Mutating an antibody Fv against D-ribose pyranase

The target is D-ribose pyranase: MKKQGMVNHFVSEILAGMGHTDRLVVTDMGFPIPQEAKKVDLTVRRNLPTFFDVLEAILEEFQVEKVILAAEMPDVSPEAHARIKELLPDVEYEYVPHWDLVDIARTSKGVIRTGDLTPYCNIVLVSGVKGIFYE

The starting Fv, numbered sequentially along each chain: VH: QVQLKQSGPGLVQPSQSLSITCTVSGFSPTVYEDHWVRQSPGKGLEWLGVILSSGKTRYNTPFTSRLSINKDNSKSQVFFKMNSLQSNDTAIYYCARKVFTPTTMKGYWGQGTLVTVSA VL: DILLTQSPVILSVSPGERVSFSCRASQSVMVALHWYQQRTNGSPRLLIKYATLSVSGIPSRFSGSGSGTDFTLSINSVESEDIADYYCQQDIQPPVTFGAGTKLELK

Folding the sequences together gives this model.
Amino acid sequence: MKKQGMVNHFVSEILAGMGHTDRLVVTDMGFPIPQEAKKVDLTVRRNLPTFFDVLEAILEEFQVEKVILAAEMPDVSPEAHARIKELLPDVEYEYVPHWDLVDIARTSKGVIRTGDLTPYCNIVLVSGVKGIFYE
Amino acid sequence: QVQLKQSGPGLVQPSQSLSITCTVSGFSPTVYEDHWVRQSPGKGLEWLGVILSSGKTRYNTPFTSRLSINKDNSKSQVFFKMNSLQSNDTAIYYCARKVFTPTTMKGYWGQGTLVTVSA
Amino acid sequence: DILLTQSPVILSVSPGERVSFSCRASQSVMVALHWYQQRTNGSPRLLIKYATLSVSGIPSRFSGSGSGTDFTLSINSVESEDIADYYCQQDIQPPVTFGAGTKLELK
């Protein structure tokens, strides 16, 4: 058993299988996860785990080159948006309408649902690589 | 300030097609949604579909077989086409743009196009 | 489809009165509920976004409250220019749906 970071076996399996540019989605409790998506539902109760509980555990073991956020988030949930920026200051940011995030989730490697009630608090993590070979 | 201007015919014969062009002027952020909504006494406000800044479209289920929404970014135009109109399609048709900036969301509506389909 | 039920159908008030408009959703829309004003012969105009957030250019007498399934639009002191139809709209998921509206009129 791992002693730190992401200890959930289903999430760890997804992370281990991800290659460069693969996508992982971490969602609030209300996100409409597509039926065809590989879902890991971590919800225990409202706000447990929080979005950031899960995100921070993933980021301990997962290299991110780019994130995709709902264009609604800065307006509706500005504190969550600011906290994401603090955790991931050096990555590329793309903003798309919320409904596009749902489409992205359909073809992602996994969708991790949290118990967080914060609106539009969803992130697509785009897998990076250690260093850029030959560049 | 974003403004939406609609053009298109007002009177349509049964089973013919409806085309409306929505021309967007003013500064508009690059992340947006262009929605189409109609309003009739019988059904009130009814969402028809959307085209996103990415070019992806979604149509309300009753309209999927006869509705297409397209755009031309170089002309700042959005095109609405609906085929096989019947008398119950008589309504005012609106285009509406939802724009997103880093700190706000704003919505803008066209003036509306009254479409009458003869019985 | 998510049904939005607005009540009452008609509000008759005197200028200066406080009024409230109700919108109930058939299932939770979280905060993805927006309020529109439509004057006679006009296009819909966004008043309140995401249940409670103000919109630039809208008078401060308009406010919104609620989340989940029960939502309220309030005008704290009605003016004659506020005579219009008022609609709620959800976009938590497609299809986008609207309430049937509440008409505000002066006594």

Every structure and outcome here is a computer prediction, with nothing measured in a lab.

What happens to binding of the target when the Fv carries heavy F100V?

Prediction: Binding probably deteriorates sharply, and the parent sequence stays as it is. Heavy Phe100, in CDR-H3, rests against target Ala71 and Glu72. Valine keeps only the Ala71 contact, and elsewhere heavy Arg58 loses its hydrogen bond to the backbone of target Trp99. The short, branched side chain seems unable to cover the surface that the ring does.

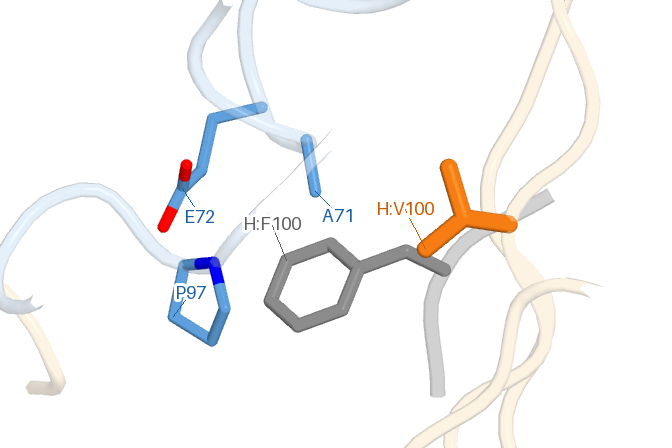
Heavy F100V, with the old side chain in gray, the new one in orange and target Ala71, Glu72 and Pro97 in blue. These views use one predicted model apiece and draw its polar contacts as dashes; the description keeps to bonds found in a majority of the models.

Is heavy F100I a good idea or a bad idea for binding?

Prediction: A bad idea, as binding is expected to drop steeply, so heavy Phe100 stays. The ring's contacts with target Ala71 and Glu72 cannot be compared with new ones, because this mutant cannot be placed reliably on the target. Taken with the valine result, it suggests that being hydrophobic is not enough here.

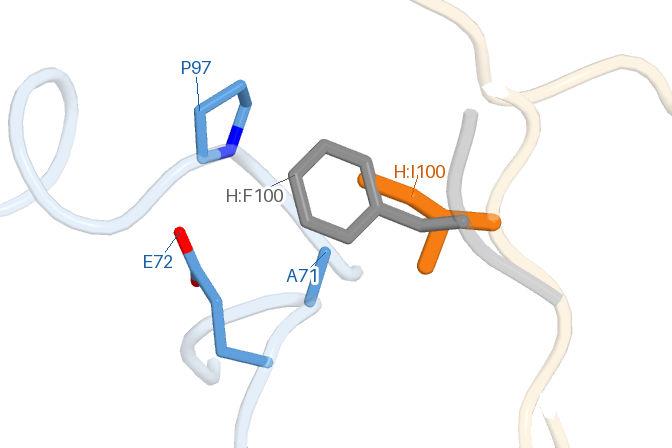
Heavy F100I beside target Ala71, Glu72 and Pro97.

Would you expect light D91T to help the Fv engage the target?

Prediction: No, it should hinder engagement, and it is not kept. Light Asp91, in CDR-L3, hydrogen-bonds through its backbone to target Trp99. Threonine only grazes target Trp99 and Tyr120, and the bond from heavy Arg58 to the Trp99 backbone also disappears. Since the light-chain bond comes from the backbone, the effect may be indirect, with the new side chain shifting the loop.

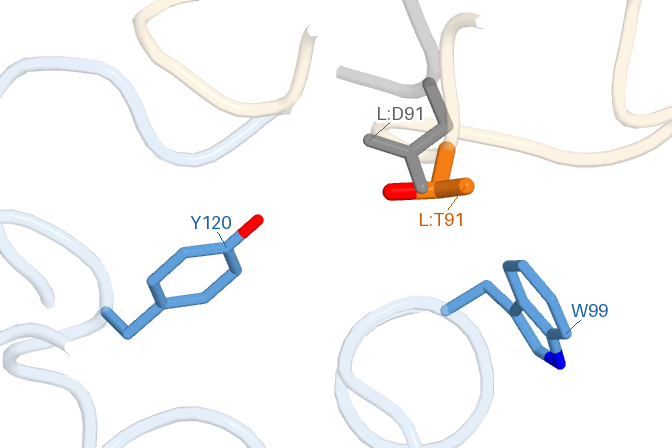
Light D91T near target Trp99 and Tyr120.

Suppose someone swaps in heavy L52Q. Is that an upgrade for binding?

Prediction: Yes, a predicted upgrade, and this mutant becomes the parent sequence. Heavy Leu52, in CDR-H2, hardly meets target Asp100, whereas glutamine forms a hydrogen bond with it. An amide can donate a hydrogen bond to a carboxylate and leucine cannot, which plausibly explains the gain. Heavy Glu33 also no longer sits close to the like-charged target Glu72, which may help.

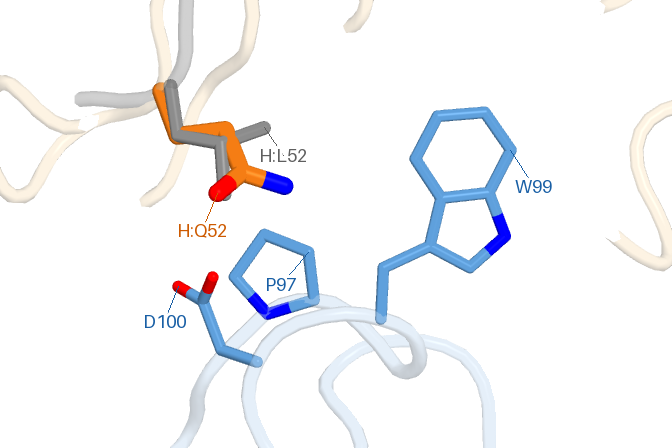
Heavy L52Q with target Pro97, Trp99 and Asp100.

Would heavy V50L strengthen the Fv's grip on the target?

Prediction: No, the modelled grip weakens, and the valine is retained. Heavy Val50, in CDR-H2, just brushes target Trp99, while leucine makes fuller contact with it. That added contact does not explain the loss. One possibility is that the space around the tryptophan is already well filled and a longer side chain crowds it.

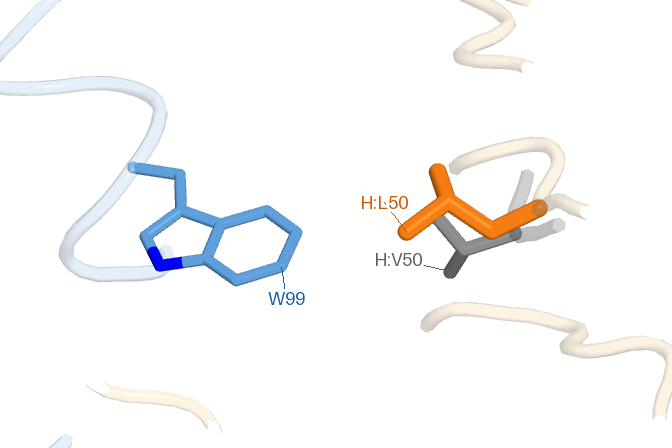
Heavy V50L next to target Trp99.

What happens to binding when the Fv carries light Y50L?

Prediction: Binding probably becomes much weaker, so the parent sequence is unchanged. Light Tyr50, in CDR-L2, lies against target Val76 and Tyr120. The leucine mutant has no dependable bound arrangement, so its contacts are unknown. A broad, flat ring may span these two residues in a way that a branched aliphatic group cannot.

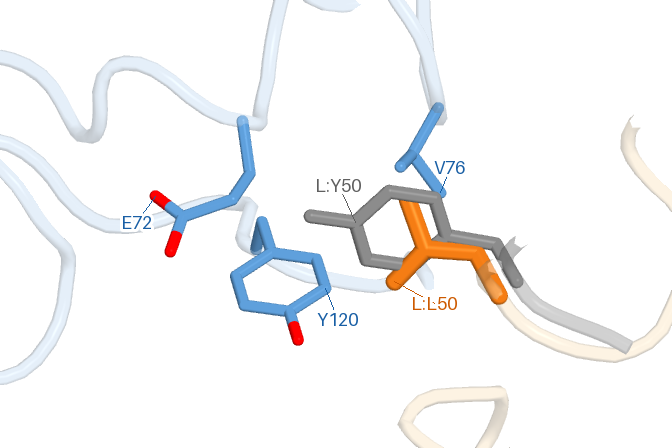
Light Y50L among target Glu72, Val76 and Tyr120.

How about light D91L: good idea or bad idea for binding?

Prediction: Bad idea. Predicted binding falls a long way, and light Asp91 stays. Its backbone hydrogen bond to target Trp99 is lost again, leaving leucine with only a glancing contact there. Both replacements give up this bond, which hints that aspartate supports the local shape of CDR-L3. The contacts do not show why leucine costs more than threonine.

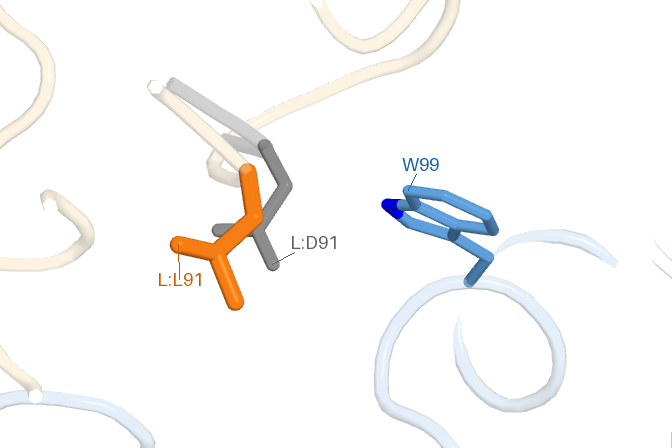
Light D91L beside target Trp99.

Would you expect light V31L to help the Fv engage the target?

Prediction: No, it is expected to hinder engagement, and it is set aside. Light Val31, in CDR-L1, sits against target Pro119, and leucine does the same, so the contacts leave the decline unexplained. The more compact valine may simply fit the proline ring better.

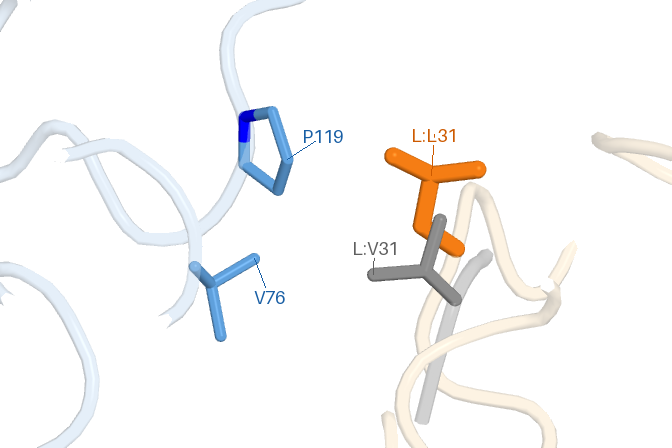
Light V31L with target Val76 and Pro119.

Suppose light A32T is swapped in. Is that an upgrade?

Prediction: No, it is a computed downgrade, and the alanine remains. Light Ala32, in CDR-L1, makes only faint contact with target Tyr120, while threonine hydrogen-bonds to it. The new bond does not account for the result. Perhaps fitting in a branched side chain and stripping water from its hydroxyl costs more than the bond returns.

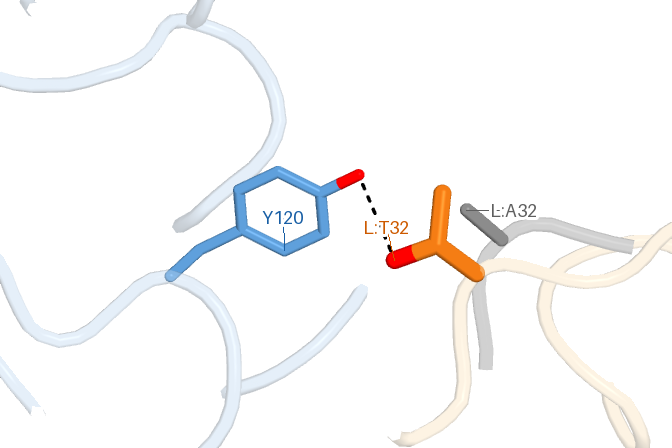
Light A32T next to target Tyr120.

Would heavy F100D strengthen how the Fv holds the target?

Prediction: No, the predicted hold weakens greatly, and heavy Phe100 is kept. In the current parent sequence its ring contacts target Ala71, Glu72 and Pro97. Aspartate retains the packing against Ala71 alone and puts a negative charge near Glu72. Repulsion probably adds to the damage, though the uncharged valine and isoleucine mutants suggest that losing the ring is costly in itself.

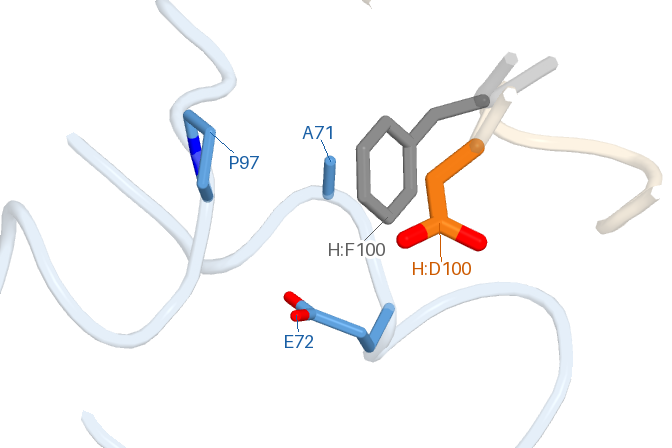
Heavy F100D near target Ala71, Glu72 and Pro97.

What becomes of binding when the Fv carries light Y50R?

Prediction: It probably deteriorates severely, and the mutation is dropped. Light Tyr50 leans on target Val76 and Tyr120, but with arginine the complex is too uncertain for contacts to be read. A flexible, charged side chain is presumably a poor substitute for a ring on this largely nonpolar patch.

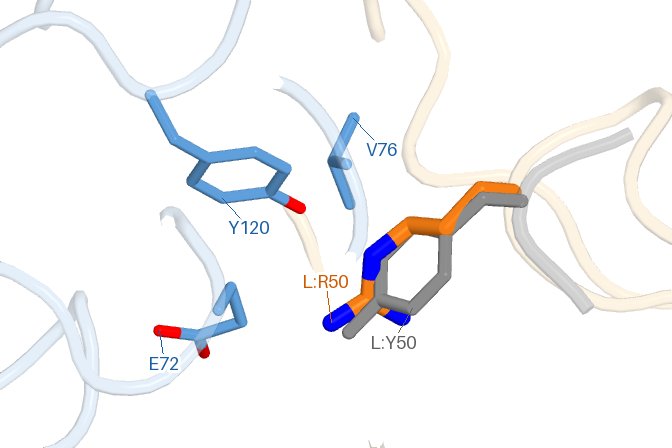
Light Y50R with target Glu72, Val76 and Tyr120.

And light M30R: good idea or bad idea for binding?

Prediction: Good idea. Predicted affinity rises, and the mutation joins heavy L52Q in the parent sequence. Before the change, light Met30 in CDR-L1 only skims target Gly30. Arginine settles against that glycine, forms a salt bridge with target Asp28 and hydrogen-bonds to the backbone of target Leu117. Its long reach and positively charged tip appear to suit these target loops, which offer polar partners that methionine leaves unused.

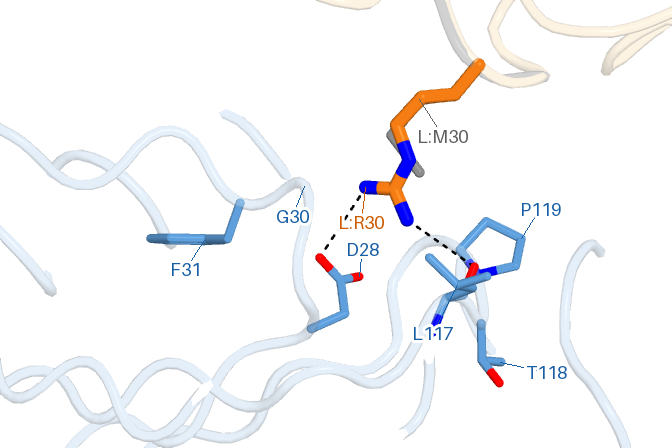
Light M30R among target Asp28, Gly30, Phe31, Leu117, Thr118 and Pro119.

Would you expect light V96Y to help the Fv engage the target?

Prediction: No, it should hinder engagement badly, and it is not carried forward. Light Val96, in CDR-L3, presses against target Trp99. Tyrosine hydrogen-bonds to that tryptophan, and light Gln93 gains a contact with it too. However, hydrogen bonds are lost between heavy Gln52 and target Asp100, between heavy Arg58 and the Trp99 backbone, and between the light Asp91 backbone and Trp99. The bulky ring likely displaces the tryptophan and disturbs the bonds both chains make around it.

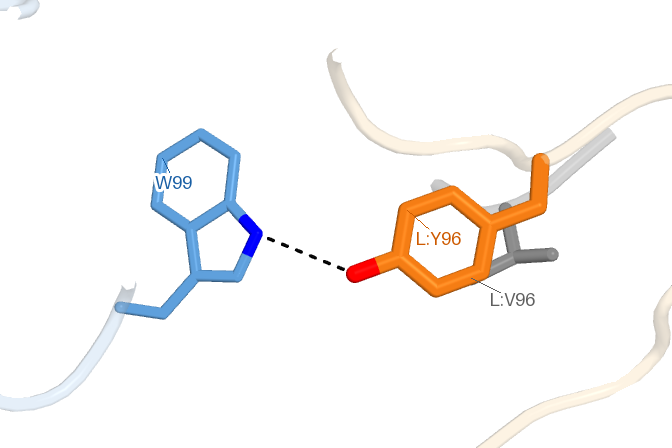
Light V96Y beside target Trp99.

Suppose someone swaps in light Y50H. Is that an upgrade for binding?

Prediction: No, predicted binding is more of a wash, so the parent sequence keeps light Tyr50. The tyrosine now contacts target Glu72, Val76 and Tyr120, and histidine holds on to Val76 and Tyr120. Meanwhile light Arg30 gains a hydrogen bond to the backbone of target Thr118, and light Leu53 comes up against target Asp75. These gains may offset the lost Glu72 contact. Set beside leucine and arginine, histidine suggests that a flat aromatic ring is what matters here.

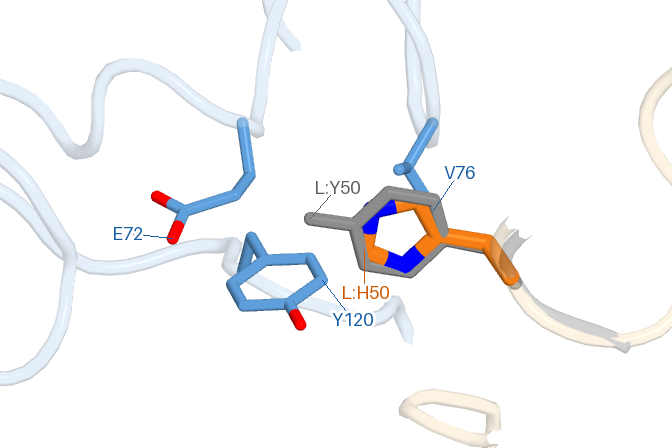
Light Y50H near target Glu72, Val76 and Tyr120.

Which design comes out best overall?

It is the Fv carrying heavy L52Q and light M30R, which is predicted to bind far better than the starting design, with moderate confidence in its modelled interface.

Its sequence is: VH: QVQLKQSGPGLVQPSQSLSITCTVSGFSPTVYEDHWVRQSPGKGLEWLGVIQSSGKTRYNTPFTSRLSINKDNSKSQVFFKMNSLQSNDTAIYYCARKVFTPTTMKGYWGQGTLVTVSA VL: DILLTQSPVILSVSPGERVSFSCRASQSVRVALHWYQQRTNGSPRLLIKYATLSVSGIPSRFSGSGSGTDFTLSINSVESEDIADYYCQQDIQPPVTFGAGTKLELK

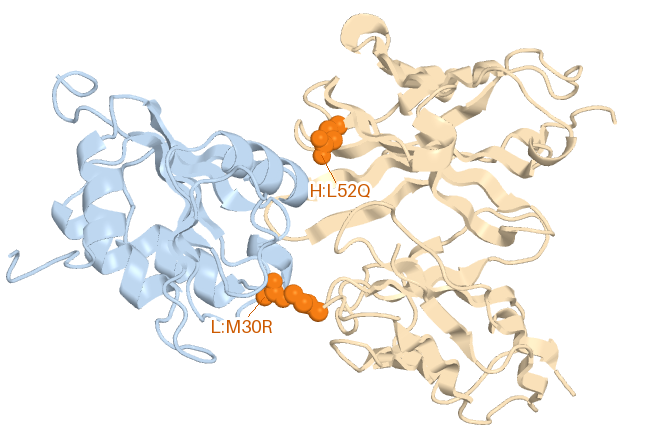
The whole final complex, with the target in pale blue, the Fv in pale orange and the side chains from heavy L52Q and light M30R as orange spheres.

What does this target want from a binder?

The predictions favor a snug enclosure for target Trp99, built from heavy Trp47 and Arg58 and light Pro94 and Val96, with a backbone hydrogen bond from light Asp91. They also favor aromatic rings at two positions: phenylalanine at heavy 100, over target Ala71, Glu72 and Pro97, and tyrosine or histidine at light 50, against target Val76 and Tyr120.

The predicted gains come where a loosely engaged hydrophobic residue gives way to a polar partner for a target aspartate: glutamine at heavy 52 for Asp100, and arginine at light 30 for Asp28. In the final model, heavy Lys56 and Arg58 also pair with target Asp103, while light Lys49 and the backbone of heavy Met105 engage target Asp75, although no mutant tests these positions.

The predictions argue against non-aromatic replacements for either ring, a negative charge beside target Glu72, and exchanging light Asp91 for threonine or leucine. They also favor keeping heavy Val50 and light Val31, Ala32 and Val96 small, since the larger side chains tried there lower expected binding even when they add a contact or a hydrogen bond.